# Designing a nanobody against the Sigma D regulator

The target is the Sigma D regulator from the Alteromonas/Salinimonas group of bacteria. Its binding site is a largely helical surface that mixes hydrophobic, polar and acidic side chains. All structures and binding effects here are model predictions, and experiments might disagree with them.

Target sequence: MLDKLEQLQDQWGGHSTIVDSWLNARQQLLIHYCQLAGLNKTSVSLPEQQQVSEFCNMLMDYLSAGHFEVYELLVSDDDEGLGLKQRVYPLLSATTDSALKFNDDFATELSAVNSRRFDRELAALGEVLEDRFTLEDKLIQHMFEAHGPKHIQRAQQAKSD

Starting nanobody: QVQLVESGGGLVQAGGSLRLSCAASGFISRSNFMGWYRQAPGKEREFVAAISPSRGRTYYADSVKGRFTISRDNAKNTVYLQMNSLKPEDTAVYYCAVIRGGGLLTAEGVHYWGQGTQVTVSS

The two are predicted to dock like this:
Amino acid sequence: MLDKLEQLQDQWGGHSTIVDSWLNARQQLLIHYCQLAGLNKTSVSLPEQQQVSEFCNMLMDYLSAGHFEVYELLVSDDDEGLGLKQRVYPLLSATTDSALKFNDDFATELSAVNSRRFDRELAALGEVLEDRFTLEDKLIQHMFEAHGPKHIQRAQQAKSD
Amino acid sequence: QVQLVESGGGLVQAGGSLRLSCAASGFISRSNFMGWYRQAPGKEREFVAAISPSRGRTYYADSVKGRFTISRDNAKNTVYLQMNSLKPEDTAVYYCAVIRGGGLLTAEGVHYWGQGTQVTVSS
Repeated sequence: MLDKLEQLQDQWGGHSTIVDSWLNARQQLLIHYCQLAGLNKTSVSLPEQQQVSEFCNMLMDYLSAGHFEVYELLVSDDDEGLGLKQRVYPLLSATTDSALKFNDDFATELSAVNSRRFDRELAALGEVLEDRFTLEDKLIQHMFEAHGPKHIQRAQQAKSD
Repeated sequence: QVQLVESGGGLVQAGGSLRLSCAASGFISRSNFMGWYRQAPGKEREFVAAISPSRGRTYYADSVKGRFTISRDNAKNTVYLQMNSLKPEDTAVYYCAVIRGGGLLTAEGVHYWGQGTQVTVSS
């Protein structure tokens, strides 16, 4: 996930501040995910509640940016863009449901959860995030290959106007 | 079953203020992305404002920035839209919405709609 994200940031860097900020938020979300998963830790089997709460806040903020700021910039106003919406947007909704459930289960109360359940649910969320990023990357790739960064800049300018 | 009930609409003179409320009940999830949309006569439904479930991060359409404020009371499961400096072009039916996916303009992004409340701004 991080290697592909760095490649996308290299391709998109400097073309849209909204898209750049969003991809940076994805990077930070993934770093915190890896910290919770213990990929570079030697400590406790169940993380601190504050760490989980902050990850959940970052997760909700990332989803919000997609829905309310980014996706409309990536989808063209033609038959190709309409087809892409019809294929991708329903699948994004399912990943939103999963992320909301994780937030409900863990953002404020961890005391009744053992480490095996938390690890299992965190791993399941990782798969959901990978699916979501793959879907979002299809939107990014469509815009980059078919229409180029100039289309995004025009759409962003038109929205602001 | 999910219910969204809007209130607070009415008639107001230009420059005036209104506060809309949306009470939500029957949701499986306690955390929801919620927002407001509006539809003027002869126009398509458009995004007004949204609020995230966790930190209350907010988003606004450019046409309402600085005039409208969305807020949330999680204890009451209620979302508010404070509308100040109202203009005749703000006249519309205002809908409360629960948002799950897609972009601002897609029906697939909204899973549940309220029935709407009329806001009329006279000159």

Residues are numbered sequentially along each chain, without an antibody numbering scheme. Mutations are always in the nanobody, and each candidate is built from the running best and compared with it.

## Candidate 1

What happens with R55K and R57T in CDR2, plus G102F and H111W in CDR3?

Predicted binding is much weaker, and no reliable pose emerges. Originally, nanobody Arg55 and Arg57 form salt bridges with target Glu54 and Glu69, and the Gly102 backbone hydrogen-bonds to target His67. Losing a charge or crowding that backbone could hurt, but the mutations cannot be judged separately.

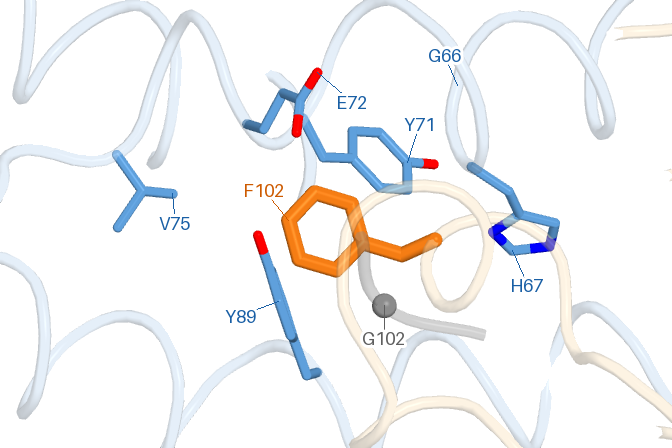
G102F is overlaid on the earlier pose near target His67 and Tyr71, with the old residue gray, the new one orange and the target blue. Here and below, any dashes link polar atoms that lie close in one sampled model; some don't hold up in repeat predictions, and the text doesn't count them.

## Candidate 2

How do S31T in CDR1, R55N in CDR2, and G103V and E108D in CDR3 fare?

They make predicted binding much weaker, again without a dependable pose. The replaced residues include Ser31, which hydrogen-bonds to target Asn103 and Asp104, and Glu108, which rests against target Pro90. Which change matters is unclear.

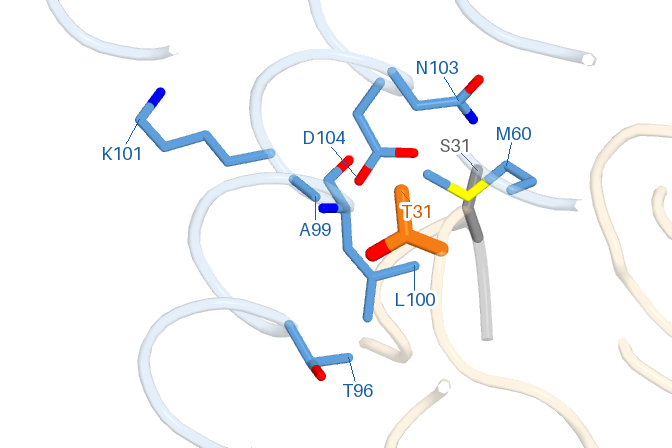
S31T is overlaid on the earlier pose near target Leu100, Asn103 and Asp104.

## Candidate 3

What does L104T do in CDR3?

Predicted binding is stronger, and this becomes the running best. The leucine lies against target Phe68, whereas the threonine forms a backbone-to-backbone hydrogen bond with target His67. Nanobody Ser29 loses its hydrogen bond to target Asp104, but nanobody Arg30 now leans on that residue. The smaller side chain may let CDR3 settle closer to the helix.

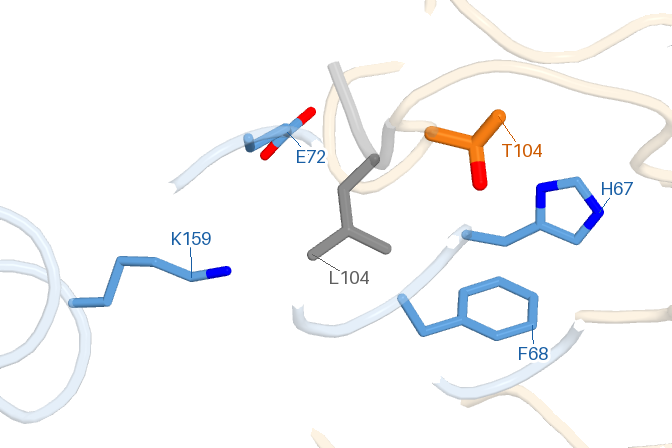
L104T is shown with target His67, Phe68 and Glu72.

## Candidate 4

With Thr104 in place, what about its neighbor, L105I?

Predicted binding is about the same, so the mutation is not kept. The side chain trades contact with target Glu72 for contact with Phe68. An aromatic partner suits isoleucine, but the exchange brings no evident gain.

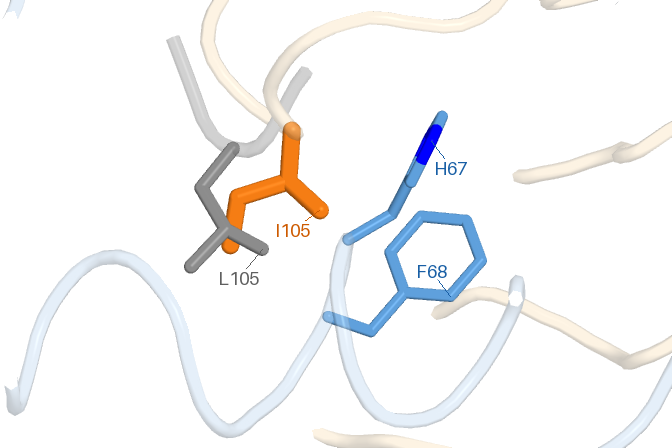
L105I is shown with target His67 and Phe68, the old binder overlaid on the new pose.

## Candidate 5

How does G103V behave alone?

The result is much weaker predicted binding and no trustworthy pose. Nanobody Gly103 only grazes target His67, Tyr71, Glu72 and Tyr89. Valine adds bulk and restricts the backbone, which the loop may not accommodate in its present arrangement.

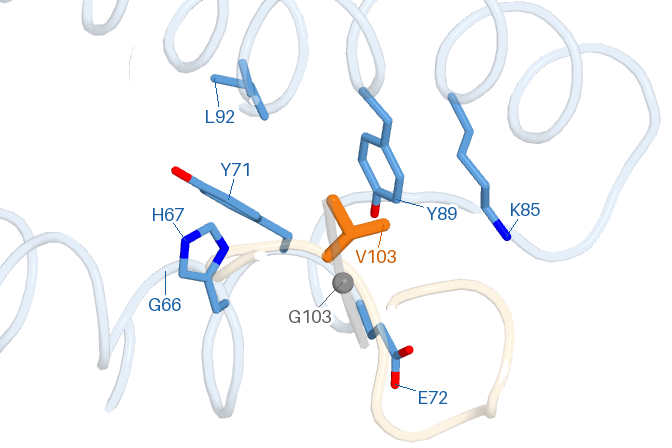
G103V is overlaid on the earlier pose near target His67, Tyr71 and Tyr89.

## Candidate 6

What follows from G101L, also in CDR3?

Predicted binding becomes much weaker. The glycine skims target His67 and Ser93, while leucine reaches Leu63, Ser64, His67, Phe68 and Leu100. However, the pose shifts, and the backbones of nanobody Arg30 and Ser31 lose their hydrogen bonds to target Asp104. Although CDR1 makes other contacts, its displacement may cost more than the leucine gains.

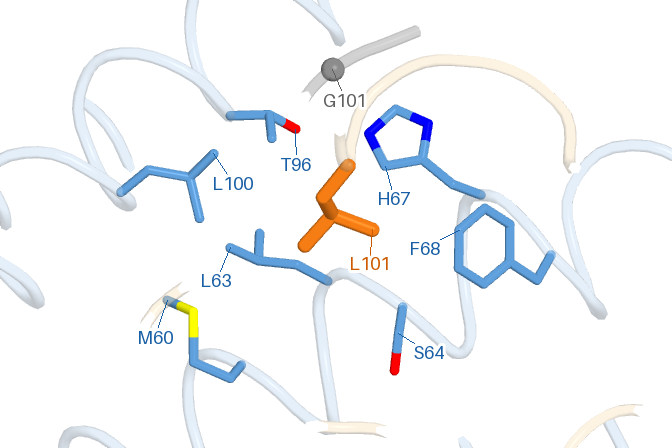
G101L is shown with target Leu63, Phe68 and Leu100, the old binder overlaid on the new pose.

## Candidate 7

What is the effect of R55N by itself?

It gives weaker predicted binding. Nanobody Arg55 forms salt bridges with target Glu54 and Asp61 and lies along Asn57. The shorter, neutral asparagine offers just a hydrogen bond to Asp61. In this setting, new hydrogen bonds elsewhere apparently fail to make up for the lost charge pairing.

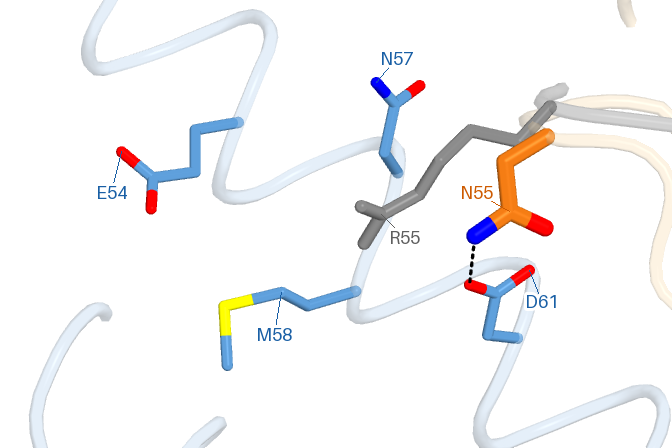
R55N is shown with target Glu54, Asn57 and Asp61.

## Candidate 8

Where does F33N in CDR1 lead?

Predicted binding is much weaker, and the complex cannot be placed with confidence. Nanobody Phe33 covers target Leu63, Ser64, Phe68, Thr96 and Leu100. A small polar amide is probably a poor substitute on this largely hydrophobic patch.

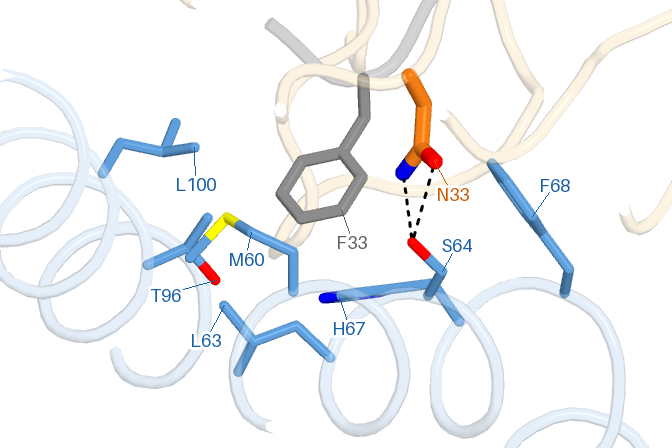
F33N is shown with target Leu63, Phe68 and Leu100.

## Candidate 9

What results from combining F33D, S54E, Y59K and G102P?

Predicted binding is weaker, and the pose is different. Nanobody Asp33 and Lys59 retain only target Phe68 from the broad contacts of the aromatic residues they replace, and nanobody Glu54 finds no steady partner. Pro102 sits against target Leu63 through Phe68 but lacks glycine's backbone hydrogen bond to His67. Lost aromatic coverage is one plausible cause among several.

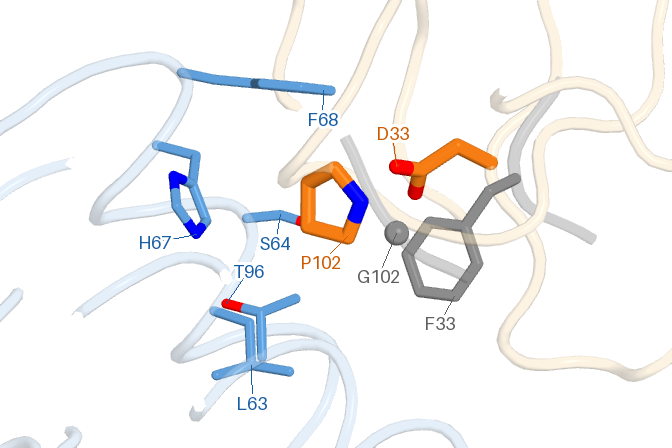
G102P and F33D are shown with target Leu63, His67 and Phe68, the old binder overlaid on the new pose.

## Candidate 10

How does R55W compare?

Here predicted binding is much weaker, with no convincing pose. Tryptophan cannot reproduce arginine's salt bridges to target Glu54 and Asp61, and its rigid ring probably fits this polar area badly.

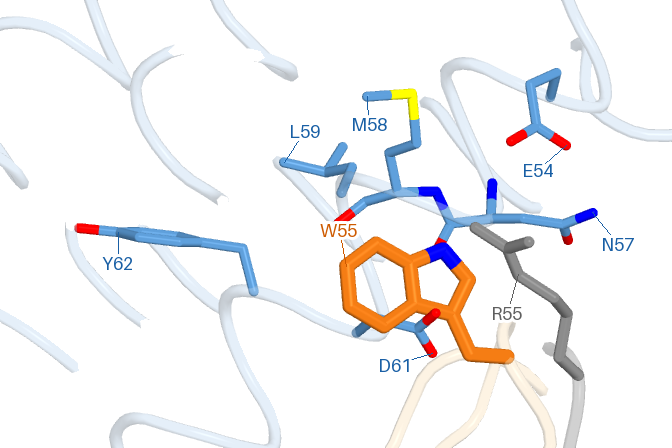
R55W is overlaid on the earlier pose near target Glu54, Asn57 and Asp61.

## Candidate 11

What if S31T, G101L, G103V and L105I come together?

Predicted binding is stronger, and all four join Thr104 in the running best. In a shifted pose, nanobody Leu101 covers target Met60, Leu63, Ser64, His67, Phe68 and Leu100. Nanobody Val103 nestles among target Tyr71, Tyr89, Leu92 and Ser93, and Ile105 meets target His67 and Phe68. Nanobody Thr31 exchanges serine's hydrogen bonds for packing against target Met60, Leu100 and Asn103.

G101L and G103V are each very unfavorable alone, and L105I is neutral. The mutations therefore seem to depend on one another, perhaps because the shifted pose makes room for them all.

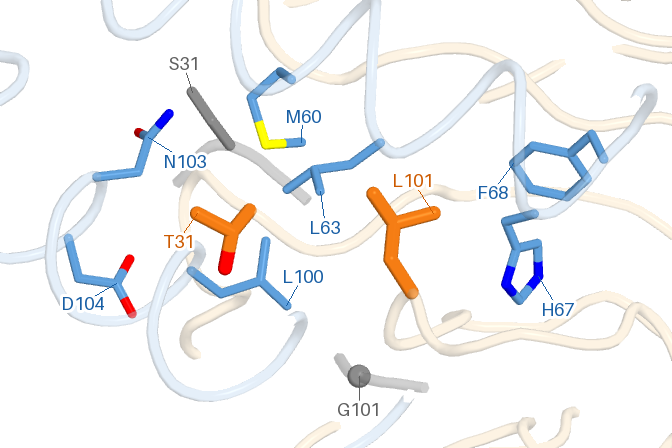
G101L and S31T are shown with target Met60, Leu63 and Leu100, the old binder overlaid on the new pose.

## Candidate 12

From there, what do T31Y, S54N, R55E and L101S do?

They leave predicted binding much weaker. Nanobody Ser101 merely brushes target His67 and Ser93, abandoning leucine's patch, and Glu55 loses arginine's salt bridges. Nanobody Tyr31 gains a hydrogen bond to target Thr108, and Asn54 bonds to target Asn57 and Asn103. These gains seem too small to offset the lost packing and an acid placed near acids.

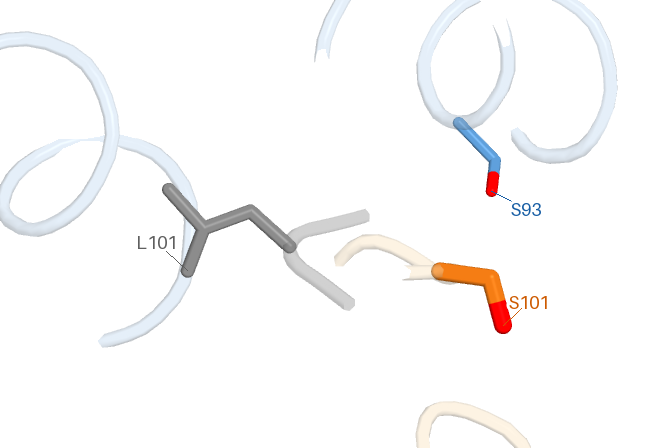
L101S is shown with target Ser93, the old binder overlaid on the new pose.

## Candidate 13

Does A107E in CDR3 matter?

Predicted binding is essentially unchanged, and the running best stands. Neither alanine nor glutamate makes lasting contact with the target, which probably explains the tolerance.

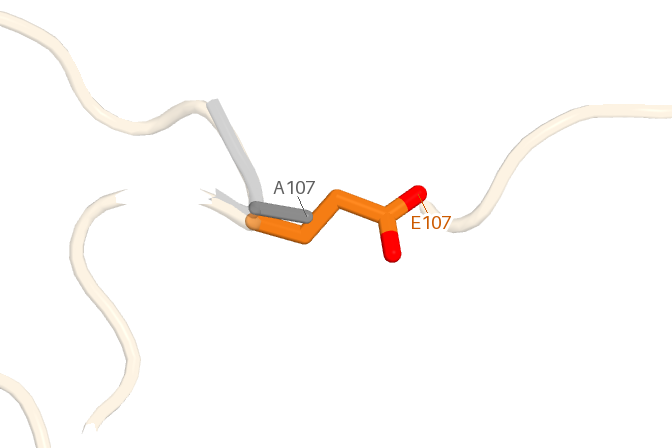
A107E is shown with no target residue close enough to draw.

## Candidate 14

How does A107E fare alongside P53V, R55N and G109T?

This set gives stronger predicted binding and becomes the running best. Nanobody Asn55 hydrogen-bonds to target Asn57 and Asp61, while nanobody Arg57 moves its salt bridge from target Glu69 to Asp61. That switch may cover for the missing Arg55 charge, whose removal is unfavorable in candidate 7.

In CDR3, Thr109 gains contact with target His67, and the Gly102 backbone adds a hydrogen bond to target Thr96. Nanobody Val53 and Glu107 have no steady partners. No single mutation can take the credit.

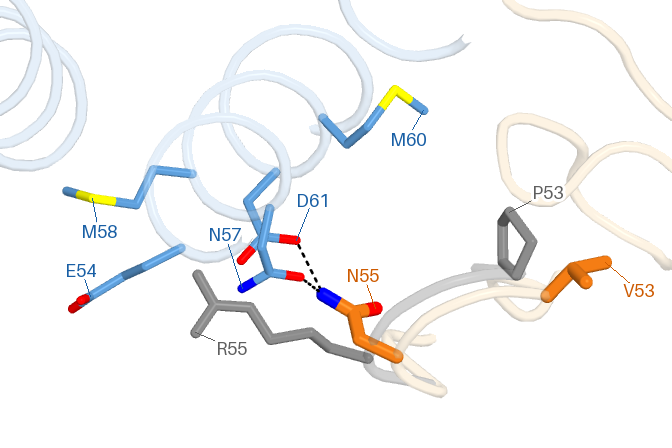
R55N and P53V are shown with target Asn57, Met60 and Asp61.

## Candidate 15

What comes of S29T, N55F, L101F and T104K?

Predicted binding is much weaker, without a credible pose. The changes reach the Ser29 hydrogen bond to target Asp104, the polar contacts of Asn55, the Leu101 patch, and Thr104, now resting against target Tyr71 and Tyr89. Larger side chains may crowd these places, though the cause is not isolated.

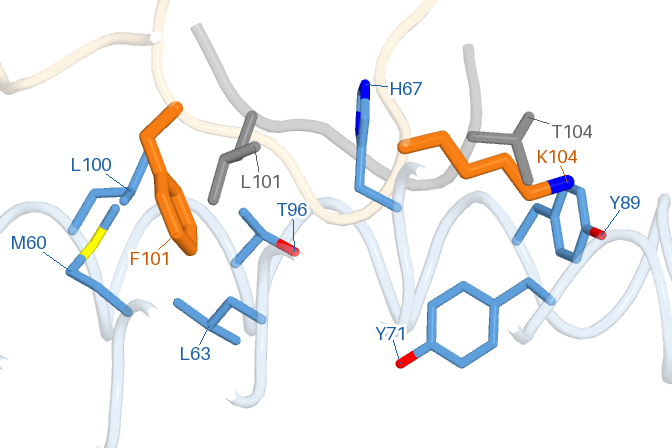
L101F and T104K are overlaid on the earlier pose near target Leu63, Tyr71 and Tyr89.

## Candidate 16

What about L101W on its own?

Much weaker binding is predicted. Tryptophan keeps target Leu63, Ser64 and Leu100 and adds Thr96, but loses Met60, His67 and Phe68. Nanobody Ser29, Arg30 and Thr31 also lose contacts. The large ring seems to fit worse than leucine and to unseat CDR1.

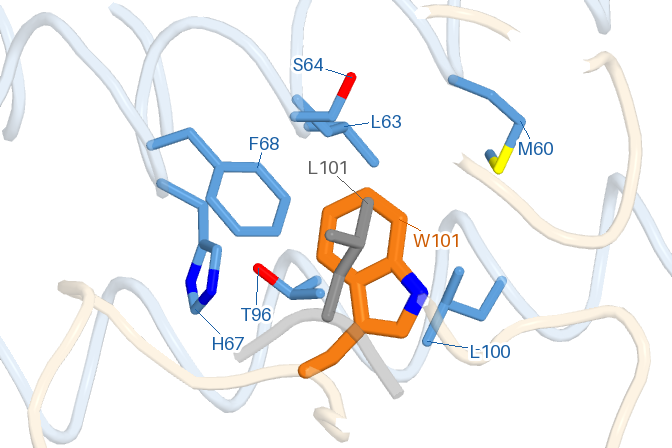
L101W is shown with target Leu63, His67, Phe68 and Leu100.

## Candidate 17

How do R57H, L101N, T104I and I105R perform?

Predicted binding is much weaker, and the pose is uncertain. Histidine is unlikely to sustain the salt bridge from nanobody Arg57 to target Asp61. Nanobody Asn101 and Arg105 replace hydrophobic residues that face target Phe68 with polar ones. Any of these changes could contribute.

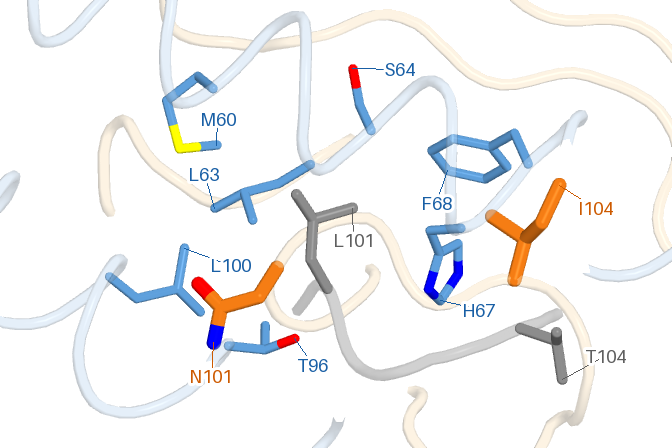
L101N and T104I are overlaid on the earlier pose, with target Leu63, His67 and Phe68 drawn.

## Candidate 18

What does Y59F change in CDR2?

Predicted binding stays about level, so tyrosine is retained. Phenylalanine gives up the hydrogen bonds to target Ser64 and the Ala65 backbone, yet still lies against Ser64, Ala65, Phe68 and Glu69. The ring appears to matter more than the hydroxyl.

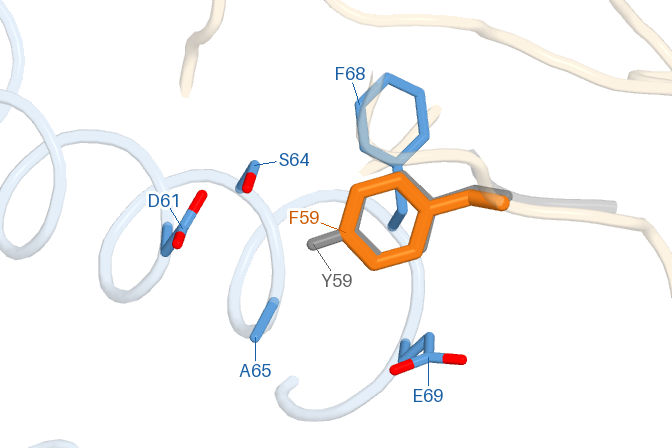
Y59F is shown with target Ser64, Ala65, Phe68 and Glu69.

## The resulting design and what the target favors

Candidate 14 is the overall best, with a confidently modelled interface and much stronger predicted binding than the start. It carries S31T, P53V, R55N, G101L, G103V, L104T, L105I, A107E and G109T.

Final nanobody: QVQLVESGGGLVQAGGSLRLSCAASGFISRTNFMGWYRQAPGKEREFVAAISVSNGRTYYADSVKGRFTISRDNAKNTVYLQMNSLKPEDTAVYYCAVIRLGVTITEETVHYWGQGTQVTVSS

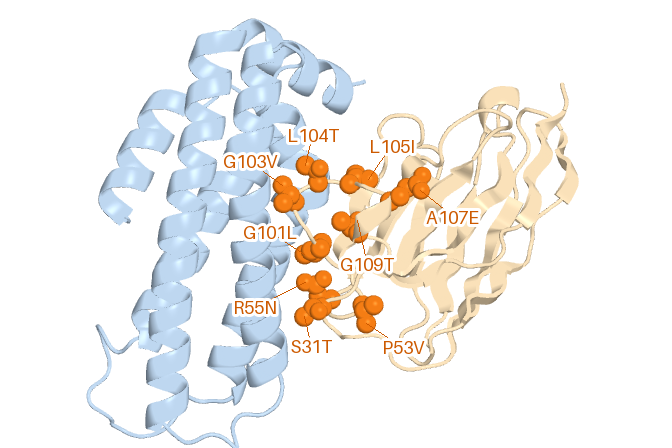
The final complex shows the target in pale blue, the nanobody in pale orange and the mutated side chains as orange spheres.

The predictions favor hydrophobic coverage of target Phe68 and its neighbors by nanobody Phe33, Leu101, Ile105 and an aromatic ring at 59. Nearby, nanobody Val103 and Thr104 meet target Tyr71 and Tyr89, while the Gly102 and Ile105 backbones hydrogen-bond to target His67. Leu101 and Val103 are favored only in combination, as introduced with Thr31 and Ile105.

Around this core, the predictions favor polar partners for the target's acids: nanobody Asn55 and Arg57 for Asp61, Arg100 for Asp97, and Ser29 for Asp104. They argue against small polar residues at nanobody position 33, tryptophan at 55 or 101, and removing Arg55 without compensating changes. Designs with a polar residue at 101 also fare poorly, though always with other mutations present.